# Reading a Nanobody Interface on a DUF2093 Protein, Mutant by Mutant

The target is a DUF2093 domain-containing protein from Alphaproteobacteria; the name marks a domain of unknown function. The binder is a nanobody, a single antibody domain that meets its target mainly through three loops, CDR1, CDR2 and CDR3. Residues in both proteins are numbered sequentially along the chains shown here, not by an antibody scheme.

Target sequence: MLPSGLPGEAKIKYLDADFEILKMGKFVICAVTNEQILLEDLKYWSVDLQEPYVDAEAAVKRWKEMQPTA

Starting nanobody: QVQLVESGGGSVQAGGSLRLSCAASGSISSFLTMGWFRQAPGKEREGVAALFPEVGYTYYANSVKGRFTVSLDNAKNTVYLQMNSLKPEDTALYYCAAAGPGGGLYFIPSNFKYWGQGTQVTVSA

Here is the predicted structure of the unmutated complex.
């Protein structure tokens, strides 16, 4: 059945130097670690995958996974 | 407005070394990724080495691993590329580039927003 959505989760459009709030909320979920990221703490994301990262290490982990030499 | 200025290019014989510099006019800590690209005549621009300033992670193309080292001097707001054991195949126009917080996931030119004008490296056989 349907899991409830998380209360206060924002919807974001991620851009190269900034992001745009599509739906108001307090946080987003790091795509790498599943940790909550308050919008005020959001510093890293991927425009290509439209996903946020809790810190630079999470961003680097995703970046390493996506390199094509696998 | 961020400006990147490369220097240190020149001509050397195979086996020689060169050190490229990339001075940034803005704070390097505002970028997720900085990197070096190169373009040989008749070829597409390709990634050479990347640096993630916040975490210190470095990445190198297979063709330069063990020969090239990228590094950062925060006090001088400058990224370096030390090139050792140079080969004629390394002859190219070398560019410094940077990506902001929304940098792309692939080490390709379209994922980098800020670019220098390039510095020529020529390696004679």
């Amino acid at each position: 059945m349907l899991p409830s959505g998380l209360p206060g989760e924002a919807k974001i459009k991620y851009l190269d130097a900034d992001f745009e709030i599509l739906k108001m909320g307090k946080f987003v979920i790091c795509a790498v670690t599943n940790e909550q990221i308050l919008l005020e703490d959001l510093k890293y994301w991927s425009v290509d995958l439209q996903e946020p990262y809790v810190d630079a290490e999470a961003a680097v982990k995703r970046w390493k996974e996506m390199q094509p030499t696998a | 407005q961020v400006q990147l200025v490369e220097s240190g290019g020149g001509s050397v014989q195979a086996g020689g070394s060169l050190r490229l510099s990339c001075a940034a006019s803005g704070s390097i800590s505002s970028f997720l990724t900085m990197g070096w690209f190169r373009q040989a005549p008749g070829k597409e621009r390709e990634g050479v080495a990347a640096l993630f300033p916040e975490v210190g992670y470095t990445y190198y193309a297979n063709s330069v691993k063990g020969r090239f080292t990228v590094s950062l001097d925060n006090a001088k707001n400058t990224v370096y590329l030390q090139m050792n054991s140079l080969k004629p195949e390394d002859t190219a126009l070398y560019y410094c580039a940077a990506a902001g917080p929304g940098g792309g996931l692939y080490f390709i030119p379209s994922n980098f927003k800020y670019w220098g004008q390039g510095t020529q490296v020529t390696v004679s056989a």

The site on the target combines a helical stretch, running from Ala56 to Met66, with nearby loops around Asp16, Lys43 to Leu49, and Gln67. It is mixed in character: Val60, Trp63 and Met66 offer nonpolar surface, Asp16 and Asp48 are negatively charged, and Lys43 and Arg62 are positively charged.

Each mutant is compared with the parent, meaning the best design so far. The first parent is the starting nanobody, which the model cannot place on the target with confidence. All structures and all shifts in binding described here come from computation, and no experiment has tested them.

## 1. p.Leu32Phe with p.Gly102His

Suppose you are deciding whether to order the nanobody carrying p.Leu32Phe in CDR1 and p.Gly102His in CDR3. Does it bind better or worse than the parent?

Better, and by a large predicted margin, so it becomes the new parent. Neither original residue has a reliable position against the target. In the mutant, Phe32 rests against the target's Tyr44, Ala59 and Val60. The His102 side chain hydrogen-bonds to the backbone of the target's Asp16 and Lys43 and also lies against Asp16 and Trp45. Presumably the added aromatic and polar groups help, but the pair was tested together, so the credit cannot be divided.

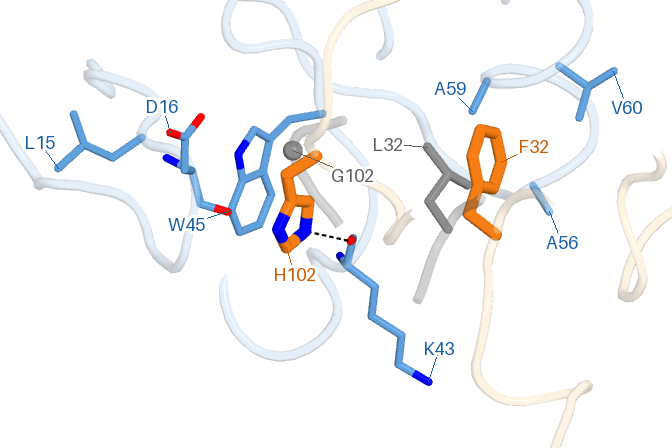
Close-up of p.Leu32Phe and p.Gly102His, with old side chains gray, new ones orange, and target residues including Asp16, Lys43, Trp45 and Val60 blue. Only one of the repeated predictions is pictured each time, with dashes for its possible hydrogen bonds; some don't hold up in repeat predictions, and the text doesn't count them.

## 2. p.Phe52Tyr with p.Leu105Thr

For a short report, what is the expected effect on binding of p.Phe52Tyr in CDR2 together with p.Leu105Thr in CDR3?

It is expected to diminish binding greatly, and the parent stays. In the parent, Phe52 sits against the target's Val60 and Trp63. Leu105 nestles among the target's Ser46, Leu49, Trp63 and Met66, while its backbone hydrogen-bonds to Asp48, Trp63 and Gln67. In the mutant, neither new residue is placed with confidence. Both replacements bring a hydroxyl group to largely nonpolar surroundings, a plausible reason for the loss, though the pair does not show which one matters more.

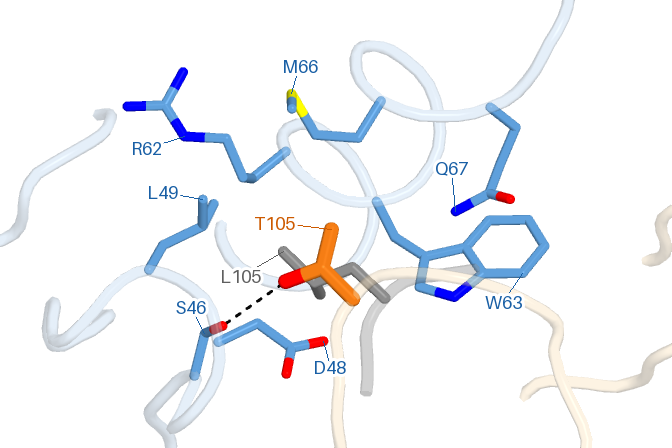
Close-up of p.Leu105Thr, with target residues including Ser46, Leu49, Trp63 and Met66.

## 3. p.Pro101Ser

Report the expected binding outcome of p.Pro101Ser, in CDR3, relative to the parent.

Binding is likely to be severely impaired, so the parent is kept. Pro101 lies against the target's Tyr44. Ser101 makes only slight contact with the target's Lys43, Tyr44 and Trp45. Its neighbors suffer too: the binder's Phe32 loses Tyr44, and His102 no longer rests on Asp16. Serine is smaller and more polar than proline, so it probably offers Tyr44 a poorer surface.

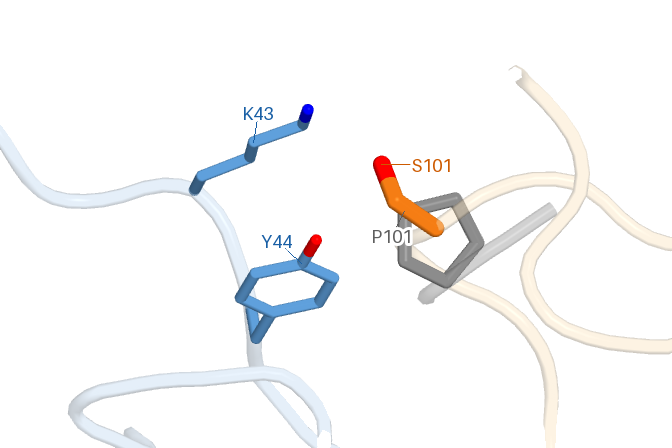
Close-up of p.Pro101Ser, with the target's Lys43 and Tyr44.

## 4. p.Tyr106Arg

Would the nanobody bind better or worse after p.Tyr106Arg, also in CDR3?

Better, according to the prediction, and this mutant becomes the parent. Tyr106 touches the target's Met66. Arg106 keeps that contact, adds one with Pro68, and its side chain hydrogen-bonds to the backbone of Met66. Arginine's long, polar side chain likely suits this edge of the site, where it can both lie along the surface and hydrogen-bond.

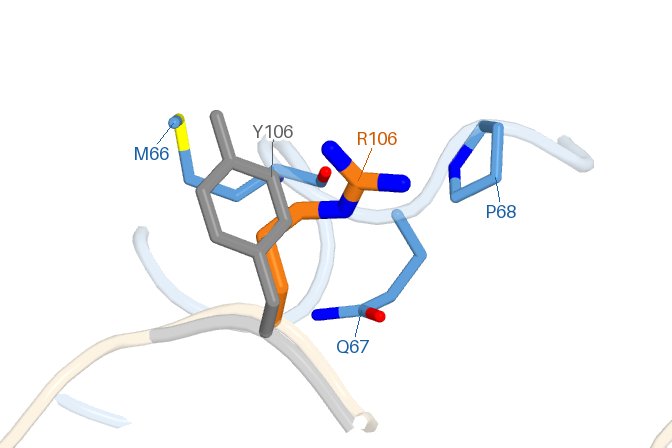
Close-up of p.Tyr106Arg, with the target's Met66, Gln67 and Pro68.

## 5. p.Leu105Ile with p.Asn111Asp

You are choosing whether to order the nanobody with p.Leu105Ile and p.Asn111Asp, both in CDR3. Does it bind better or worse than the parent?

Worse; predicted binding drops, and the parent stays. Leu105 now touches the target's Ser46, Leu49, Arg62, Trp63 and Met66, with backbone hydrogen bonds to Trp63 and Gln67. Ile105 keeps Leu49, Trp63 and Met66, but only the bond to Gln67. Asn111 grazes the target's Asp48, and Asp111 puts a second negative charge beside it, which may be unfavorable. Elsewhere, Pro101 gains a backbone hydrogen bond with Trp45, while His102 and Arg106 each lose contacts. The pair leaves the blame shared.

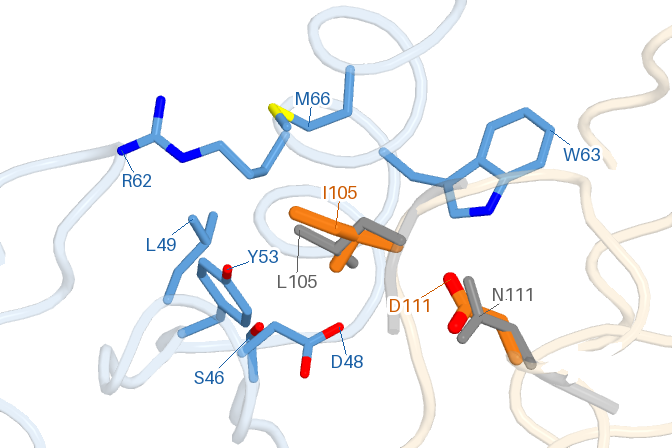
Close-up of p.Leu105Ile and p.Asn111Asp, with target residues including Asp48, Leu49, Trp63 and Met66.

## 6. p.Pro101Lys with p.Leu105Ile

In brief, what effect on binding is expected from p.Pro101Lys combined with p.Leu105Ile in CDR3?

A large loss of binding is expected, and the parent is unchanged. Lys101 still lies against the target's Tyr44, as Pro101 does. Ile105 keeps Arg62, Trp63, Met66 and both backbone hydrogen bonds, but gives up Ser46 and Leu49. Arg106 also loses its contacts with Met66 and Pro68, and His102 loses a backbone hydrogen bond with Val47. Lysine brings a positive charge close to the target's Lys43, which may contribute, though this mutant alone cannot separate the two replacements.

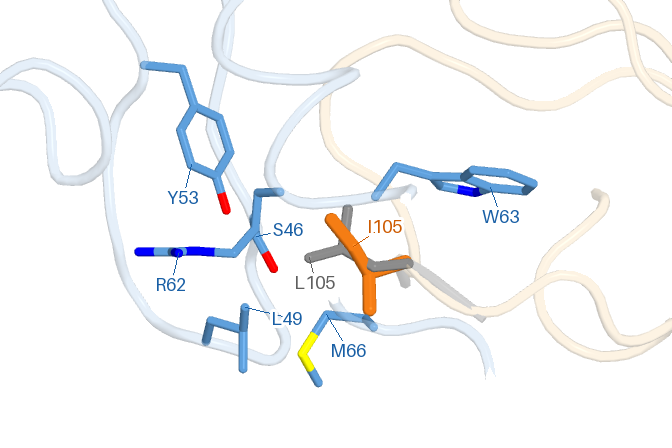
Close-up of p.Leu105Ile, with target residues including Ser46, Leu49, Trp63 and Met66.

## 7. p.Leu105Ile

Report the likely binding outcome of p.Leu105Ile on its own, relative to the parent.

Binding is likely impaired, by a plain margin, and the parent stays. Ile105 loses the target's Ser46 and Leu49 but keeps Arg62, Trp63 and Met66, and its backbone gains a hydrogen bond to Asp48. Pro101 also gains one with Trp45, while Arg106 loses Met66. Since the two side chains match in size and polarity, the difference probably lies in where they branch. This single replacement also informs the previous mutant: its larger predicted loss suggests that Lys101 does harm of its own.

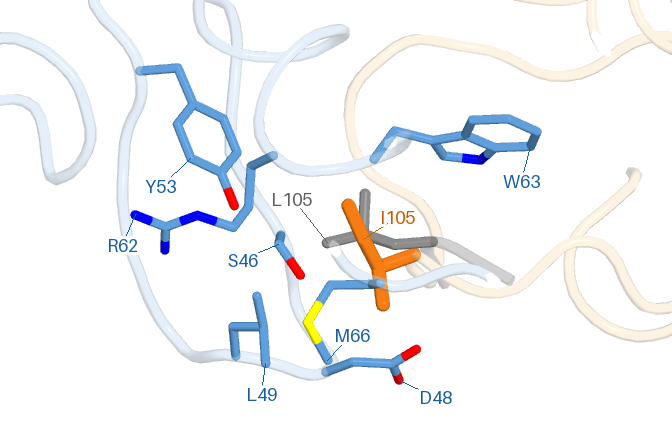
Close-up of p.Leu105Ile, with target residues including Ser46, Asp48, Leu49 and Trp63.

## 8. p.Gly56Asp

Would binding be better or worse after p.Gly56Asp in CDR2?

Better, by prediction, and the mutant is carried forward as the new parent. Yet neither Gly56 nor Asp56 holds any steady contact with the target. The changes appear elsewhere: the binder's Phe32 and Ala50 now touch the target's Trp63, and Pro101 gains a backbone hydrogen bond with Trp45. In exchange, His102 loses its backbone hydrogen bond with Val47, and Leu105 loses Leu49. The contacts do not explain how residue 56 produces the gain.

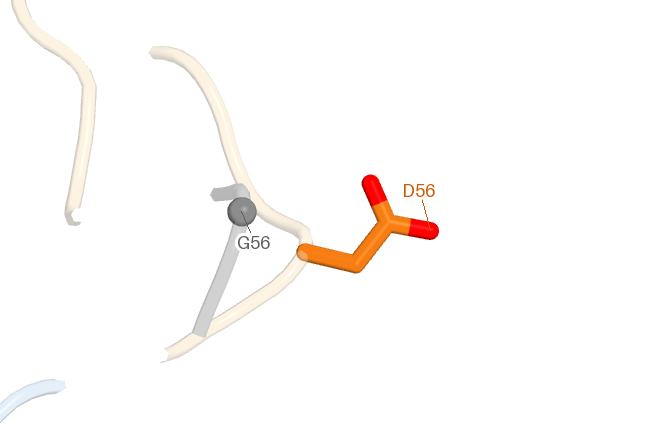
Close-up of p.Gly56Asp, where no target residue is close enough to be drawn.

## 9. p.Leu105Pro with p.Arg106Thr

Should you order the nanobody with the neighboring CDR3 replacements p.Leu105Pro and p.Arg106Thr, or is the parent expected to bind better?

The parent is; this mutant's predicted binding is worse, and it is set aside. Pro105 touches the target's Asp48, Leu49 and Met66, but loses Ser46, Arg62, Trp63 and the backbone hydrogen bond to Trp63. Thr106 keeps Met66, without Pro68 or the side-chain hydrogen bond to the Met66 backbone. Threonine is shorter than arginine and uncharged, which may explain that part of the loss. The shares of the two replacements remain unknown.

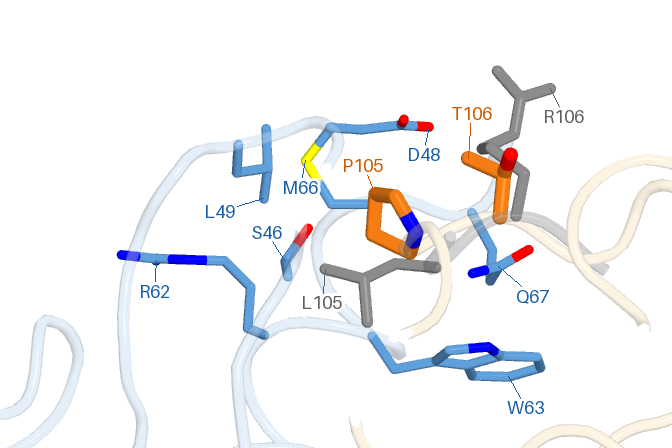
Close-up of p.Leu105Pro and p.Arg106Thr, with target residues including Leu49, Trp63, Met66 and Gln67.

## 10. p.Phe32Trp with p.Gly104His

What is the expected effect on binding of p.Phe32Trp in CDR1 alongside p.Gly104His in CDR3?

Binding is expected to diminish strongly, so the parent remains. Trp32 keeps the target's Ala59, Val60 and Trp63 but loses Tyr44. His104 seems to gain a good deal, with hydrogen bonds to Asp16 and Asp48 and contact with Val47, where Gly104 only skims Asp48. Meanwhile, Ala50 loses Trp63, Pro101 loses its backbone hydrogen bond with Trp45, and His102 loses its bond to the Lys43 backbone. Tryptophan's greater bulk may disturb the fit, but the contacts do not settle which replacement is responsible.

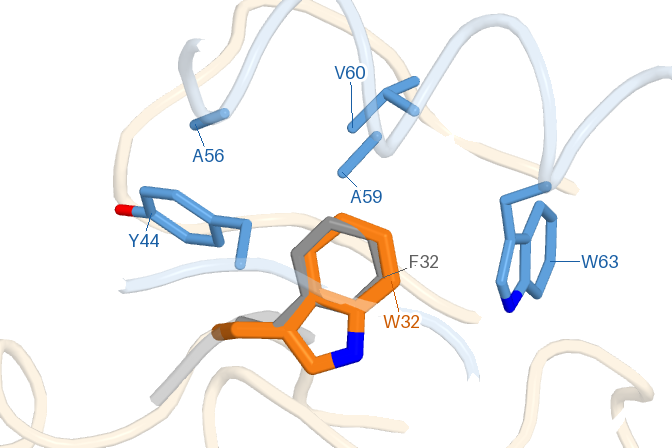
Close-up of p.Phe32Trp, with target residues including Tyr44, Ala59, Val60 and Trp63.

## 11. p.Phe107Ile

Report the expected outcome of p.Phe107Ile, in CDR3, relative to the parent.

Likely impaired, so the parent stays. Ile107 still sits against the target's Trp63, and its backbone still hydrogen-bonds to Gln67, just as Phe107 does. Nearby, Leu105 gains Leu49 and Ala50 loses Trp63. With the direct contacts unchanged in kind, the likeliest reason is the loss of an aromatic ring beside Trp63.

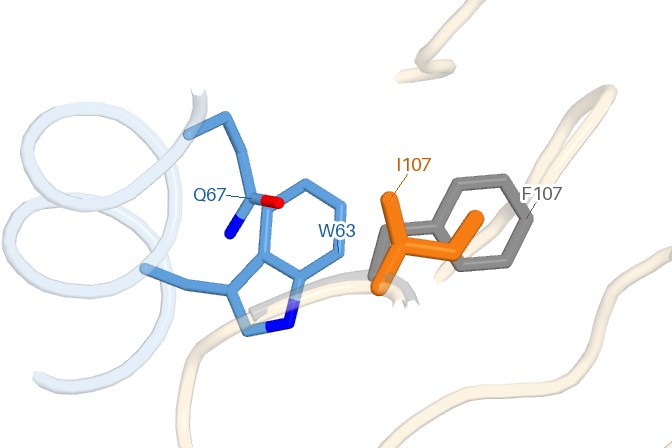
Close-up of p.Phe107Ile, with the target's Trp63 and Gln67.

## 12. p.Val55Thr with p.Phe107Trp

Would the nanobody bind better or worse with p.Val55Thr in CDR2 and p.Phe107Trp in CDR3?

Neither; it should be similar, and the parent is retained. Val55 touches the target's Ala56, Glu57 and Val60, and Thr55 gives up only Val60. Trp107 keeps both the contact with Trp63 and the backbone hydrogen bond to Gln67. The Ser29 backbone gains a hydrogen bond to Lys43, while Ala50 loses Trp63. Tryptophan preserves the aromatic character at position 107, which may be why little changes, although two opposing effects could also cancel.

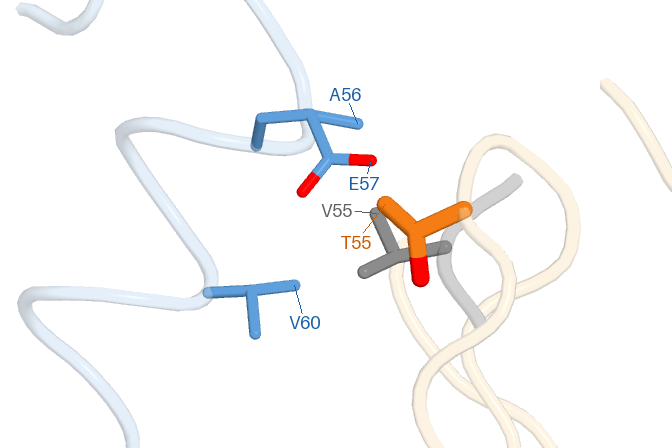
Close-up of p.Val55Thr, with the target's Ala56, Glu57 and Val60.

## 13. p.Phe52Leu

You are weighing an order for the p.Phe52Leu nanobody, changed only in CDR2. Does it bind better or worse than the parent?

Worse, with a large predicted drop, and the parent stays. Leu52 still touches the target's Val60 and Trp63, as Phe52 does. Around it, Tyr57 loses Val60 and Arg106 loses Pro68, though His102 gains a backbone hydrogen bond with Val47. Leucine is nonpolar but smaller and not aromatic, so the missing ring is a reasonable suspect. Touching the same residues does not guarantee an equal interface.

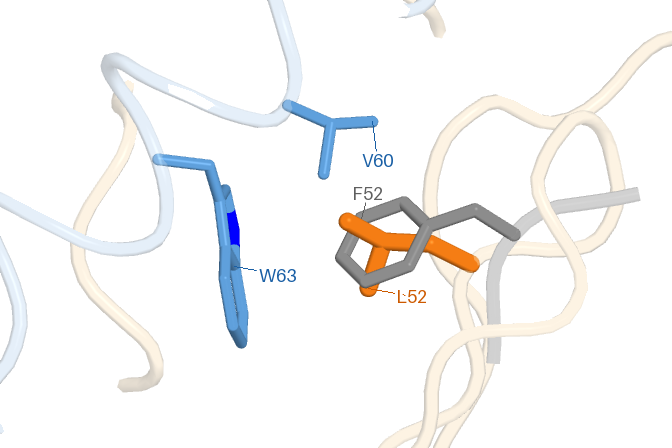
Close-up of p.Phe52Leu, with the target's Val60 and Trp63.

## 14. p.Phe32Ser with p.Arg106Gly

In a sentence, what effect on binding is expected from p.Phe32Ser in CDR1 with p.Arg106Gly in CDR3?

A large reduction is expected, and the parent holds. Phe32 covers the target's Tyr44, Ala59, Val60 and Trp63, while Arg106 contacts Met66 and Pro68 and hydrogen-bonds to the Met66 backbone. Neither Ser32 nor Gly106 is confidently placed at the target. Both replacements strip away most of a side chain, which probably removes these anchors, but their separate costs are unknown.

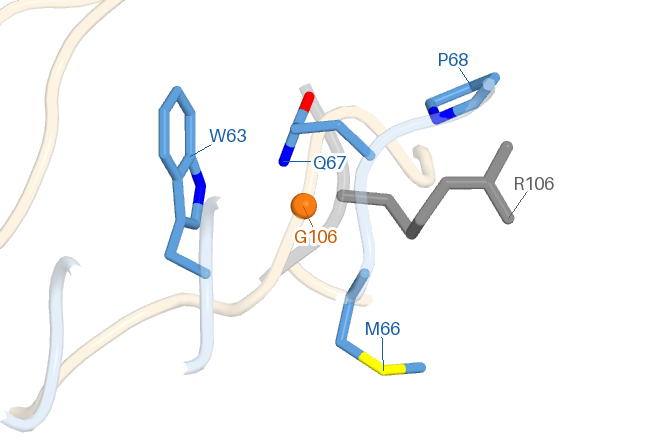
Close-up of p.Arg106Gly, with the target's Trp63, Met66, Gln67 and Pro68.

## 15. p.Val55Tyr

Report the expected binding outcome of p.Val55Tyr, in CDR2, relative to the parent.

Likely comparable, so the parent is not replaced. Tyr55 keeps the target's Glu57 and Val60 but loses Ala56, and the binder's Tyr57 loses Trp63. A much larger, aromatic side chain thus brings no predicted advantage, which suggests that this position is tolerant of size.

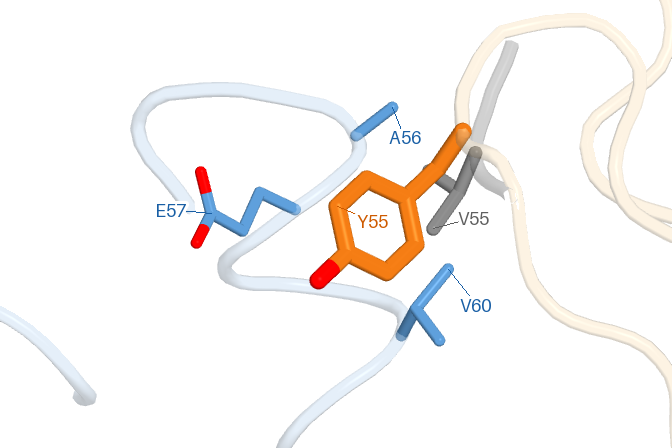
Close-up of p.Val55Tyr, with the target's Ala56, Glu57 and Val60.

## 16. p.Glu54Gly with p.Leu105Phe

Would binding be better or worse after p.Glu54Gly in CDR2 and p.Leu105Phe in CDR3?

Worse, apparently, on the model's evidence, and the parent stays. Glu54 hydrogen-bonds to the target's Tyr44; Gly54, with no side chain to do so, merely comes near Glu57. Phe105 keeps everything Leu105 touches and adds Tyr53 and Ala59. Yet Ala50 loses Trp63, and His102 loses its hydrogen bond to the Lys43 backbone. The lost Glu54 bond may weigh in the result, but the larger residue at 105 could equally be at fault.

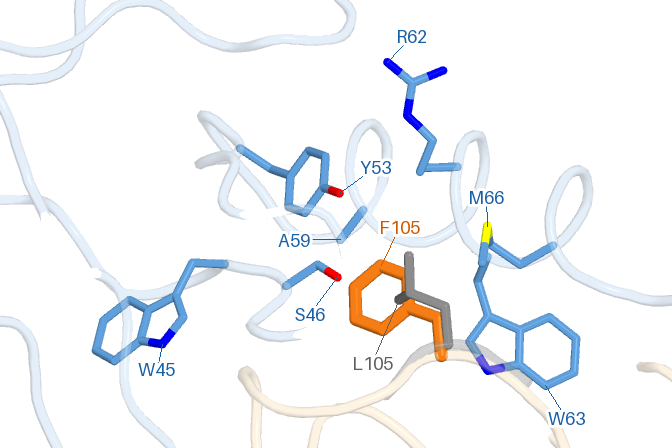
Close-up of p.Leu105Phe, with target residues including Ser46, Tyr53, Ala59 and Trp63.

## 17. p.Pro101Ile with p.Arg106Tyr

If you could order either the parent or the nanobody with p.Pro101Ile and p.Arg106Tyr in CDR3, which is predicted to bind better?

The parent; the mutant's predicted binding is worse. Ile101 still lies against the target's Tyr44 but loses the backbone hydrogen bond with Trp45. Tyr106 keeps Met66 without Pro68 or the hydrogen bond to the Met66 backbone. Leu105 also shifts, gaining Leu49 and losing Ser46 and Arg62. Losing arginine's hydrogen bond probably contributes, in line with the earlier gain from p.Tyr106Arg, but the share due to Ile101 is unresolved.

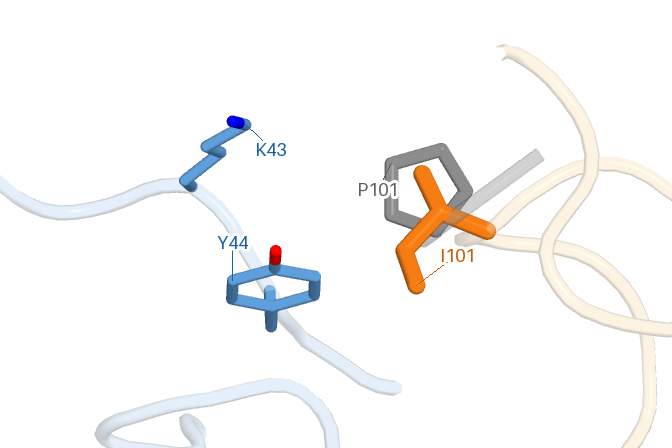
Close-up of p.Pro101Ile, with the target's Lys43 and Tyr44.

## 18. p.Phe52Glu with p.Glu54Trp

What is the expected effect on binding of the CDR2 pair p.Phe52Glu and p.Glu54Trp?

It is expected to diminish binding greatly, and the parent stands. Phe52's contact with the target's Val60 and Trp63 and Glu54's hydrogen bond to Tyr44 both disappear, and neither new residue is confidently placed. A negative charge is probably a poor match for the nonpolar surface that Phe52 covers. The effect of Trp54 cannot be judged separately.

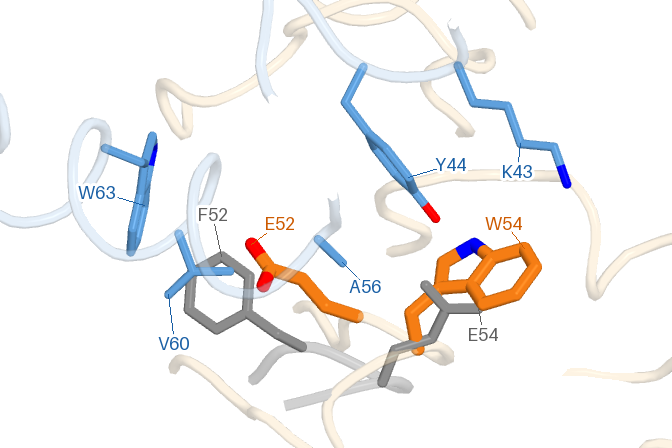
Close-up of p.Phe52Glu and p.Glu54Trp, with target residues including Tyr44, Val60 and Trp63.

## The design that remains

The best design overall is the parent set by p.Gly56Asp. It carries four replacements, p.Leu32Phe, p.Gly56Asp, p.Gly102His and p.Tyr106Arg, and is predicted to bind far better than the starting nanobody.

Final nanobody: QVQLVESGGGSVQAGGSLRLSCAASGSISSFFTMGWFRQAPGKEREGVAALFPEVDYTYYANSVKGRFTVSLDNAKNTVYLQMNSLKPEDTALYYCAAAGPHGGLRFIPSNFKYWGQGTQVTVSA

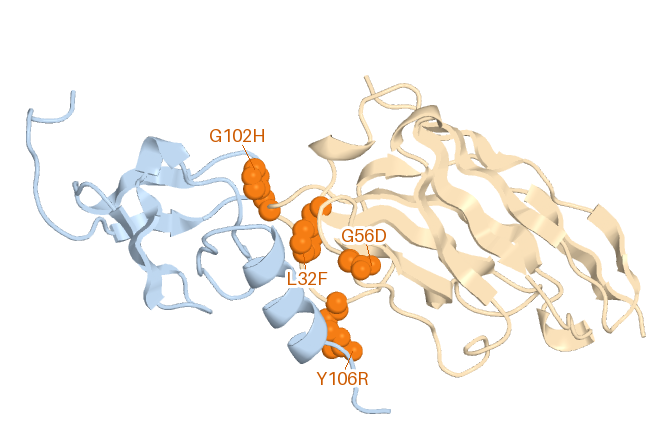
The whole final complex, with the target pale blue, the binder pale orange, and the side chains that differ from the start shown as orange spheres.

## What this target wants from a binder

The predictions favor a nonpolar, largely aromatic core over the target's Val60 and Trp63. Phe52 is the clearest case, since leucine alone costs a great deal there. Position 107 also appears to want an aromatic residue: isoleucine weakens predicted binding, while tryptophan, tested with Thr55, leaves it about level. Phe32 belongs to the best design, but its alternatives were tried only in pairs.

Leu105 touches both the helix and the loops of the target. Isoleucine alone is predicted to be worse, and threonine, proline and phenylalanine all appear in weaker pairs. Pro101 suits Tyr44, and serine alone is very costly there.

Around this core, polar groups seem useful where they can hydrogen-bond. Arg106 improves on tyrosine by itself, reaching the Met66 backbone. His102 and Glu54 also hydrogen-bond, to the Asp16 and Lys43 backbones and to Tyr44, but neither was isolated. Position 55 looks tolerant, and Asp56 helps for reasons the contacts do not reveal. Tyr57 and Tyr59 also touch Trp63, but were never varied.

The predictions advise against trimming Pro101 to serine and, more tentatively because the evidence comes from pairs, against polar or charged residues over Val60 and Trp63, against cutting back Phe32 or Arg106, and against adding negative charge near Asp48. They also advise against judging a replacement by its own contacts alone, because several mutants keep or even gain contacts and are still predicted to bind less well.